A tyrosine on a short strand, flanked in sequence by charged residues and lying beside a helical surface, marked the site examined here. The target was a type II toxin-antitoxin system mRNA interferase toxin of the RelE/StbE family, and the binder was an antibody Fv.

Target sequence: MKMRYKERYTKLFLKDVKVIKKDKVLLDRLNKKIDQILENPEHYPPKRYELKGKRSAHVGSYVILFEVVGEIVIFYRYRHHDHVYK

Starting Fv: VH: QVQLQQSGPRLVRPSQTLSLTCAISGDSIKSSKFHWSWIRQSPSRGLEWLGRTLVSTNFRNDYAVSVKSRITVNPDTSRNQFTLQLNSVTPEDTALYYCARSNRLSNPGFGPFDYWGQGTLVTVSS VL: QSALTQPASVSGSPGQSITISCTGTSSMDEDFDDVSWYQQHPDKAPKVLLYEVSERPSGVSSRFSGSKSGNTASLTISGLQAEDQADYHCSSAGEGFSLVFGGGTKLTVL

Modelled complex:
């Protein structure tokens, strides 16, 4: 039986997404990537050191930073790859 | 221009299934950008969220605990609409039923309902 | 009975400011920053006025503003007008994966 994860978004993630609110192409790609992550979030390797517990996925030049907590995936950041770890 | 147009029977007998349809124009239910919800309103309980669907490669539905055992929300992508089915109704299910849209990317996963259907008053009585 | 408490009614005169409160339980005390407000005229569907406590959608008058303190969110209507006479509902996420509405407030403009 396939695990169904629920999505949660941090305030910072939602603020990050507002930056691209007028870009329908990026928003569409982001929504599809979120679905891909939710289908198998543990496919993505966990980070180490200061990001221990977090995972990341690429969407073009952007990176999604997220964490799996039980049956919930918490989306932390959506940033251009040059800025994602700041 | 997004519009949500509701249809369905206004009288349902106890123990039967309540079925309502919400047709969407000016937007696509296939997009993974919106949740599509059913909400009802009664004098005794006020506004009550019942459930929602998100159309994606895997359909994802969420239901209120109070109705979870009796409710199904079905998208119909070919007709750009979604339906409410509420089984085994009683007079306590008498209410004004609304469909509504919300943005998927919102805190904490519920956005505001920015578009609503016109409402359908459903009476459950014998 | 709702986990969000609103006064049953409030009233004001044209030109005045009024405030409608929406108080959650102590279990909502962490942030209570997802509150939305809806206006509903008789025989009409609700219309969103505010979300995330104070964010105003495009097309909503700046006469509507929102704030919170602790577990209480407030909707303030300034420059009260006759057409503001309506029911006002707050909402917030509930326990688990649920949405909760307040009981509603009837605003009368005298």
């Amino acid at each position: 039986m396939k695990m169904r994860y629920k999505e949660r978004y941090t305030k910072l993630f939602l603020k990050d997404v507002k930056v691209i609110k007028k870009d329908k192409v990026l928003l569409d790609r982001l929504n599809k990537k979120i679905d891909q992550i939710l289908e198998n979030p543990e496919h993505y390797p966990p980070k180490r050191y200061e990001l221990k517990g977090k995972r990341s996925a690429h969407v073009g030049s952007y990176v999604i930073l997220f964490e799996v907590v039980g049956e919930i995936v918490i989306f932390y950041r959506y940033r251009h790859h040059d800025h994602v770890y700041k | 221009q997004v519009q949500l147009q509701q249809s369905g029977p206004r009288l349902v007998r106890p123990s039967q299934t309540l079925s309502l349809t919400c047709a969407i124009s000016g937007d696509s239910i296939k997009s993974s950008k919106f949740h599509w919800s059913w909400i009802r309103q009664s004098p005794s309980r006020g506004l009550e969220w019942l459930g929602r669907t998100l159309v994606s490669t895997n359909f994802r539905n969420d239901y209120a605990v109070s109705v979870k055992s009796r409710i199904t929300v079905n998208p119909d992508t070919s007709r750009n609409q979604f339906t409410l089915q509420l089984n085994s109704v009683t007079p306590e299910d008498t209410a004004l039923y609304y469909c509504a849209r919300s943005n998927r990317l919102s805190n904490p996963g519920f956005g505001p309902f920015d578009y609503w259907g016109q409402g359908t008053l459903v009476t459950v009585s014998s | 009975q709702s986990a969000l408490t609103q006064p049953a009614s409030v009233s004001g005169s044209p030109g005045q400011s009024i405030t409608i409160s929406c108080t959650g339980t102590s279990s909502m005390d962490e942030d209570f920053d997802d509150v939305s407000w809806y206006q509903q005229h008789p025989d009409k569907a609700p219309k969103v006025l505010l979300y995330e406590v104070s964010e105003r959608p495009s097309g909503v008058s700046s006469r509507f503003s929102g704030s919170k303190s602790g577990n209480t969110a407030s909707l303030t209507i300034s420059g009260l007008q006759a057409e503001d006479q309506a029911d006002y509902h707050c909402s917030s996420a509930g326990e688990g994966f649920s949405l909760v509405f307040g009981g509603g407030t009837k605003l009368t403009v005298l």

All structures were predicted, and the binding outcomes were computed from their interfaces, not measured. Numbering runs sequentially along each chain. Binder residues are marked VH or VL, and unmarked residues belong to the target. Each variant was made from, and compared with, the best design so far, called the template.

At the start, VH Arg60 and VH Arg104 formed salt bridges with Glu7 and Asp35, VH Leu105 rested on Tyr9, and VH Asn107 lay against Leu14. Further charge pairs joined VH Asp62 to Lys6, VL Asp33 to Lys11 and VL Glu52 to Lys18.

## Variant 1: VH 104 and 105

VH Arg104→Gln + VH Leu105→Trp greatly reduced predicted binding. In CDR-H3, the arginine had paired with Glu7 and Asp35 and hydrogen-bonded to the Asn31 backbone, while the leucine met Tyr9. The variant could not be placed reliably, so lost charge, added bulk or both may have been responsible.

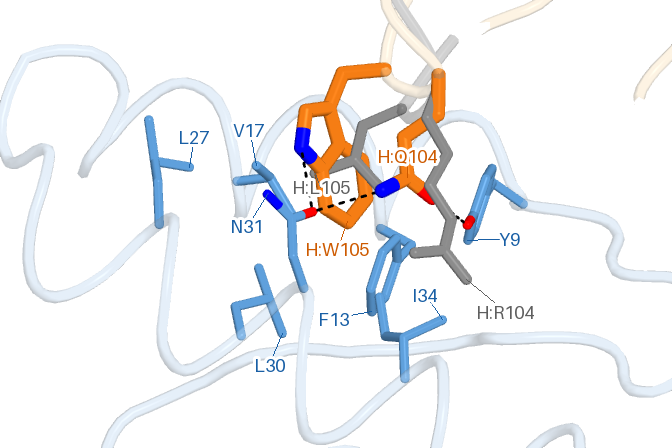
VH Arg104→Gln + VH Leu105→Trp, with old side chains in gray, new ones in orange and target residues, including Tyr9, Phe13 and Asn31, in blue. Here and below, any dashes link polar atoms that lie close in one sampled model; only those that persist from model to model count as bonds in the text.

## Variant 2: VH 104 and VL 31

With VH Arg104→Ile + VL Asp31→Ile, the Fv was far less likely to bind, by the model. Isoleucine cannot pair with Glu7 or Asp35, and no dependable complex emerged. The CDR-L1 aspartate had only grazed Lys11, but its share of the loss was not tested separately.

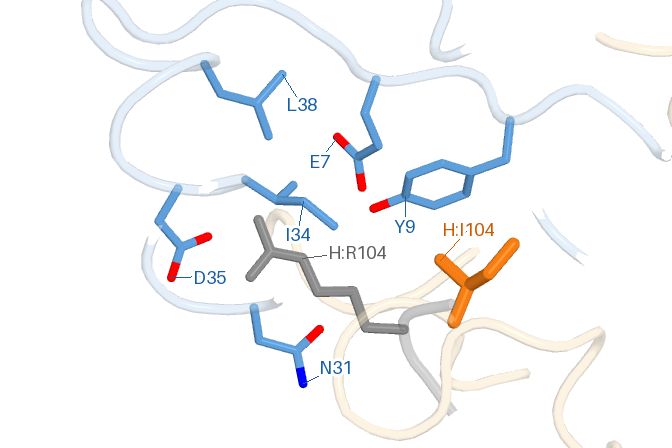
VH Arg104→Ile, shown with Glu7, Tyr9 and Asp35.

## Variant 3: VL 97

VL Phe97→Ile left predicted binding essentially unchanged. The CDR-L3 ring had leaned on Lys6 and Arg8, whereas isoleucine just reached Lys6, suggesting that this packing contributed little. The starting design remained the template.

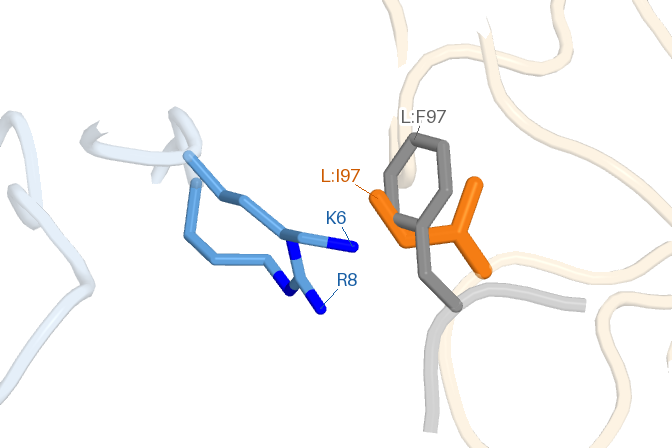
VL Phe97→Ile beside Lys6 and Arg8.

## Variant 4: VH 32 and 104

The modelled interface deteriorated sharply with VH Ser32→Arg + VH Arg104→Tyr. The CDR-H1 serine had made only slight contact with Asn31 and Asp35. An arginine there preserved the Fv's net charge as the CDR-H3 arginine was removed, yet the model found no trustworthy arrangement for the pair of proteins.

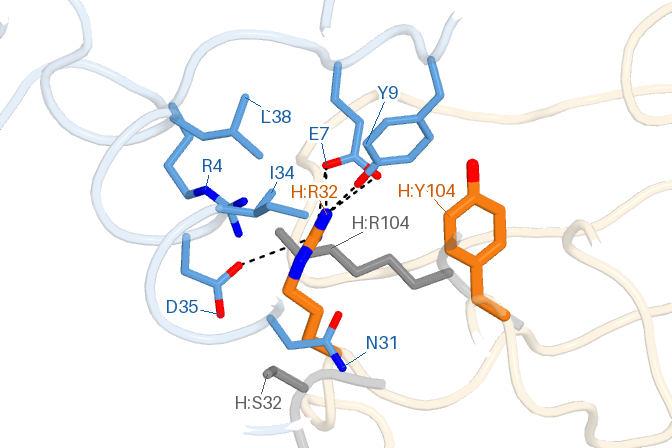
VH Ser32→Arg + VH Arg104→Tyr, shown with Glu7, Asn31 and Asp35.

## Variant 5: VH 107

VH Asn107→Arg improved predicted binding and was carried forward. Asparagine had contacted Leu14, and the longer CDR-H3 side chain lay against Lys11 as well. The added packing may have outweighed the cost of bringing a positive charge close to that lysine.

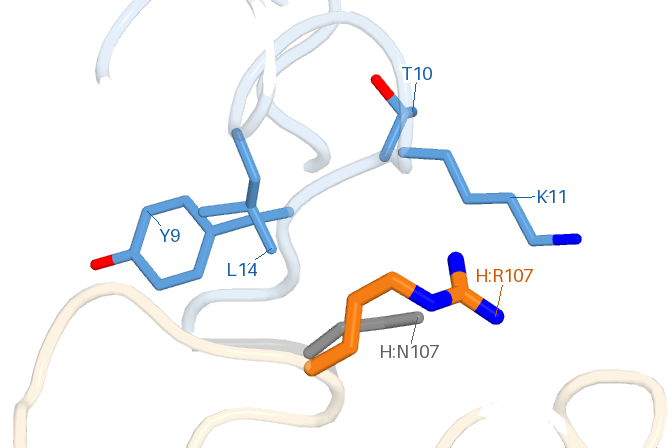
VH Asn107→Arg beside Tyr9, Thr10, Lys11 and Leu14.

## Variant 6: VH 104

VH Arg104→His was expected to hurt binding severely. The template's arginine packed against Glu7 and Ile34 and formed salt bridges with Glu7 and Asp35. Histidine, shorter and mostly neutral, gave no reliable complex. This single edit isolated the position's importance, probably reflecting a need for both reach and charge.

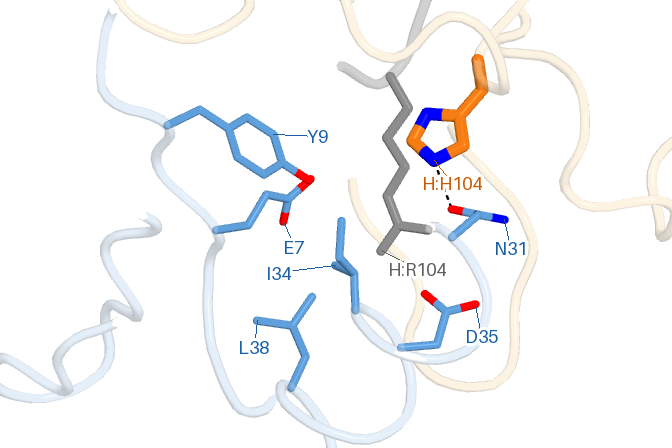
VH Arg104→His, shown with Glu7, Ile34 and Asp35.

## Variant 7: VH 107

Predicted binding held steady with VH Arg107→Lys, and the template kept arginine. Lysine retained the Leu14 contact but lost both the packing and the close like-charge approach at Lys11. Asparagine had also contacted Leu14 alone, so these contacts did not fully explain why lysine matched arginine.

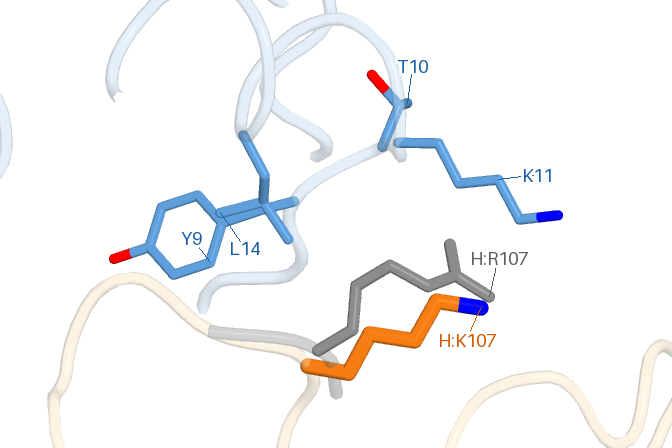
VH Arg107→Lys near Lys11 and Leu14.

## Variant 8: VH 35 and 108

The modelled interface improved with VH His35→Tyr + VH Pro108→Ser, and both edits entered the template. Neither original residue had touched the target consistently. Now the CDR-H1 tyrosine hydrogen-bonded to Glu7, and the CDR-H3 serine brushed Glu7 and Arg8.

The Fv also shifted. VH Asp62 exchanged Lys6 for Arg4 as its salt-bridge partner, VH Asn61 gained a backbone hydrogen bond to Arg4, and VH Arg60 came close to that same positive residue. VL Asp33 lost its hold on Lys11. The gain could not be assigned to either edit alone.

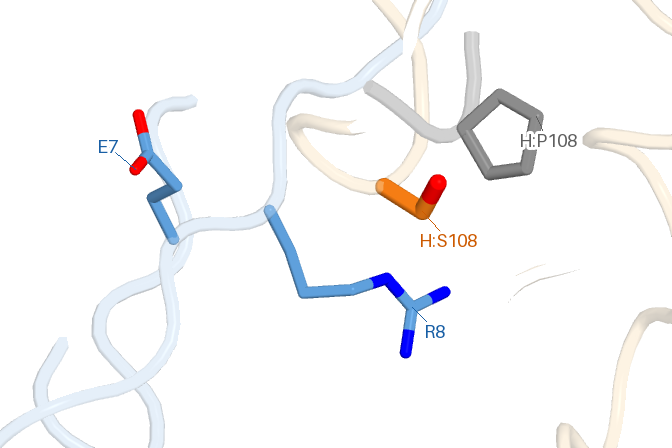
VH Pro108→Ser beside Glu7 and Arg8.

## Variant 9: VH 60

VH Arg60→His made no appreciable difference to predicted binding and was not kept. This CDR-H2 arginine had been lying against Leu38 and the like-charged Arg4. Histidine instead packed and hydrogen-bonded with Arg4 and Glu39. VH Tyr35 gained a hydrogen bond to Arg4 while VH Asn61 and VH Asp62 lost their links to it, so gains and losses may have cancelled.

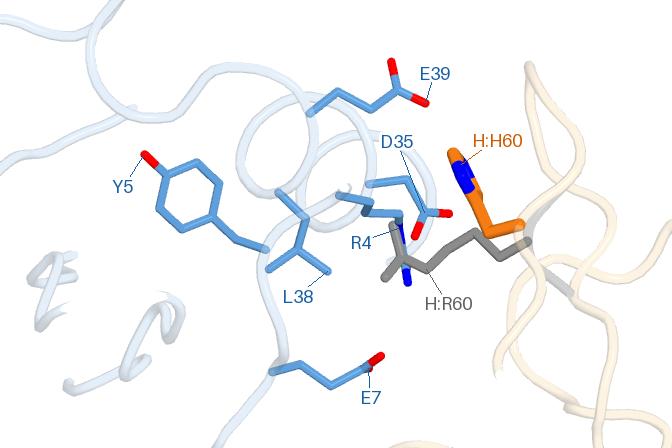
VH Arg60→His, shown with Arg4, Leu38 and Glu39.

## Variant 10: VH 61

VH Asn61→Ser was neutral in the model, leaving the template as it was. The backbone hydrogen bond from this CDR-H2 position to Arg4 faded to a glancing contact, which suggested that the bond was dispensable.

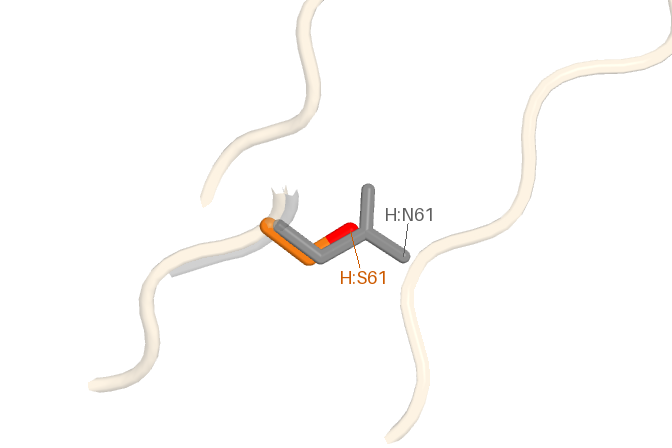
VH Asn61→Ser, with no target residue close enough to be drawn.

## Variant 11: VH 58

After VH Asn58→His, predicted binding was about the same. Asparagine had hydrogen-bonded to Glu39, which histidine scarcely reached. This CDR-H2 bond also appeared to matter little, and asparagine stayed.

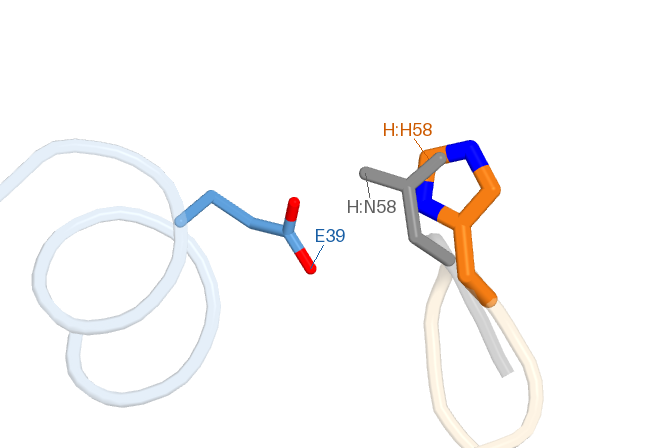
VH Asn58→His near Glu39.

## Variant 12: VH 107

VH Arg107→Ser reduced predicted binding and was dropped. In the shifted complex, arginine had hydrogen-bonded to the Tyr9 backbone through both its main chain and its side chain, and had covered Lys11 and Leu14. Serine kept only a faint contact with Leu14. Relief of repulsion near Arg8 and Lys11 apparently did not repay those losses.

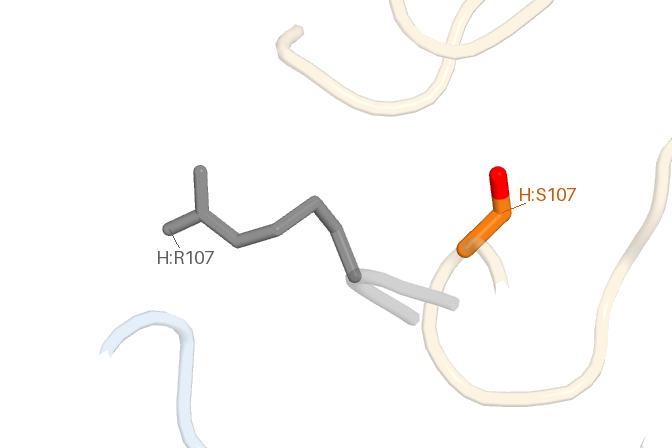
VH Arg107→Ser, with the old binder laid onto the new pose and no target residue close enough to be drawn.

## Variant 13: VH 104 and VL 97

VH Arg104→Leu + VL Phe97→Trp made binding much less likely, by the model. Leucine only skimmed Arg4, Glu7 and Tyr9, giving up the salt bridges and the bond to Asn31. Tryptophan lay on Lys6, Arg8 and Ile72, where phenylalanine had met Arg4, Tyr5 and Lys6. The earlier charge pairs at Lys6 and Lys11 returned without rescuing the variant. Given variant 6, losing the arginine was the likelier cause.

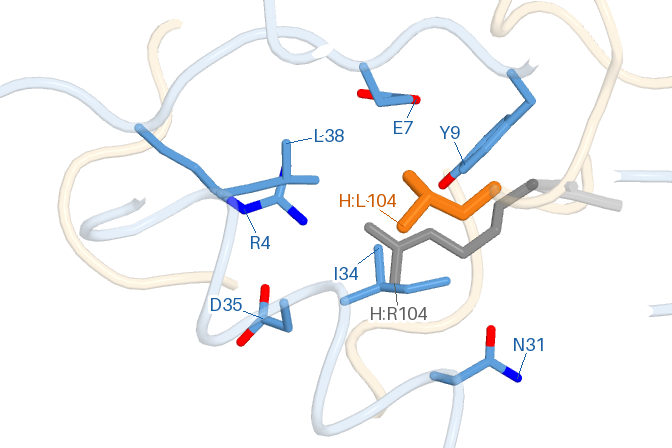
VH Arg104→Leu, shown with Arg4, Glu7, Tyr9 and Asp35.

## Variant 14: VL 97

The modelled interface was no better or worse with VL Phe97→Val, so phenylalanine remained. Valine kept the Lys6 contact but not those with Arg4 and Tyr5. New hydrogen bonds, from the VL Gly94 backbone to Lys6 and from VH Ser32 to Asp28, may have compensated.

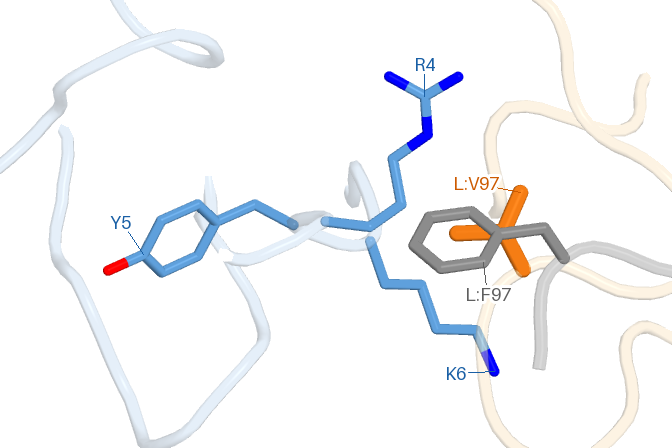
VL Phe97→Val beside Arg4, Tyr5 and Lys6.

## Variant 15: VH 106

VH Ser106→Leu caused a large fall in predicted binding. The CDR-H3 serine had lightly touched Tyr9 and Leu14, while leucine made no consistent contact and the Fv moved. VH Arg60 regained Glu7 and Asp35, but VH Ser56 lost its hydrogen bond to Asp35, and VH Asn61 and VH Asp62 released Arg4. Possibly the larger side chain did not fit the template's arrangement.

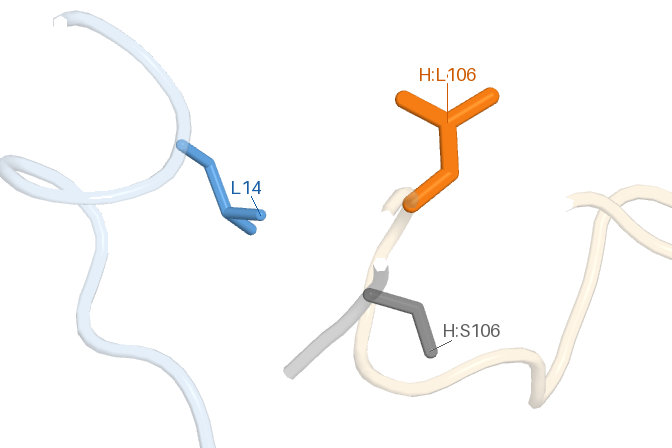
VH Ser106→Leu, shown with Leu14.

## Variant 16: VH 107

VH Arg107→Leu was expected neither to help nor to hurt, and was not adopted. Leucine lost the side-chain bond to Tyr9 but preserved the main-chain one, and it nestled against Thr10, Lys11 and Leu14. Alongside the lysine and serine results, this suggested that nonpolar bulk mattered more here than charge.

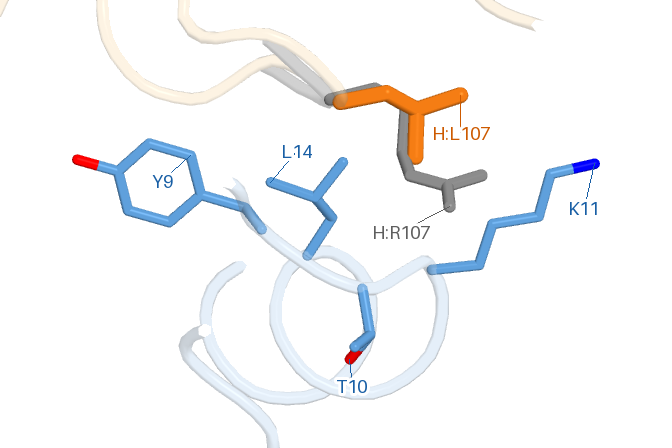
VH Arg107→Leu beside Tyr9, Thr10, Lys11 and Leu14.

## Variant 17: VH 105

VH Leu105→Phe made the Fv more likely to bind, by the model, and joined the template. Leucine had rested on Tyr9 alone, whereas the ring also reached Phe13, Val17, Leu30, Asn31 and Ile34. It probably filled a largely hydrophobic pocket between strand and helices more completely. Elsewhere, VH Arg60 paired with Glu7, VH Ser32 gained a backbone hydrogen bond to Asn31, and VH Arg104 switched from the backbone of Asn31 to its side chain.

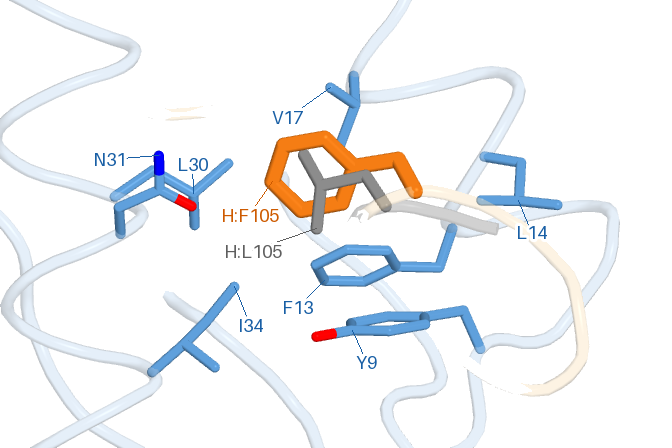
VH Leu105→Phe among Tyr9, Phe13, Val17, Leu30 and Ile34.

## Variant 18: VH 107 and VL 97

With VH Arg107→Ser + VL Phe97→Tyr, predicted binding was roughly unchanged, and the template stood. Serine lost the packing on Thr10, Lys11 and Leu14 but, unlike in variant 12, kept the main-chain bond with Tyr9. Tyrosine left Arg4 and Tyr5, lay against Lys6 and Glu7, and hydrogen-bonded to the Glu7 backbone. Either that tyrosine or the VH Phe105 now present could have made serine tolerable.

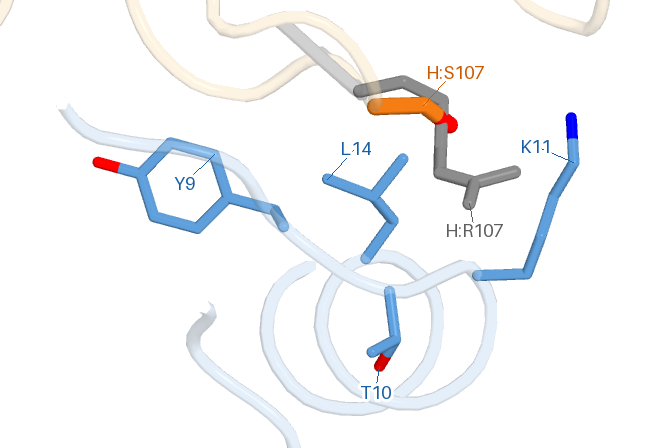
VH Arg107→Ser, shown with Tyr9, Thr10, Lys11 and Leu14.

## The resulting design

Variant 17 was the best overall, with predicted binding far better than at the start and a confidently modelled interface. It carried VH His35→Tyr + VH Leu105→Phe + VH Asn107→Arg + VH Pro108→Ser.

Final Fv: VH: QVQLQQSGPRLVRPSQTLSLTCAISGDSIKSSKFYWSWIRQSPSRGLEWLGRTLVSTNFRNDYAVSVKSRITVNPDTSRNQFTLQLNSVTPEDTALYYCARSNRFSRSGFGPFDYWGQGTLVTVSS VL: QSALTQPASVSGSPGQSITISCTGTSSMDEDFDDVSWYQQHPDKAPKVLLYEVSERPSGVSSRFSGSKSGNTASLTISGLQAEDQADYHCSSAGEGFSLVFGGGTKLTVL

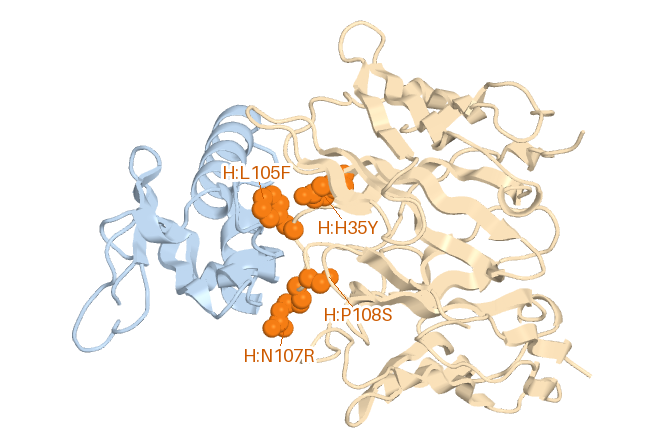
The whole final complex, with the target in pale blue, the binder in pale orange and side chains that differ from the start as orange spheres.

The predictions favored an interface carried by CDR-H3. At its core were an arginine at VH 104, spanning Glu7 and Asp35, and a phenylalanine at VH 105, seated among Tyr9 and the hydrophobic helix residues. VH 107 was well served by arginine, lysine or leucine, each with enough hydrocarbon to lie against Leu14. VH Tyr35 and VH Ser108 were favored as a pair, and in the final model they engaged Glu7 and Arg8, respectively. VH 58, 60 and 61 and VL 97 tolerated the single edits tried, without predicted gain.

The changes to avoid, by the model, were replacing VH Arg104 and exchanging the small serine at VH 106 for a bulky residue such as leucine. Shortening VH 107 to serine was a lesser risk that depended on the rest of the design.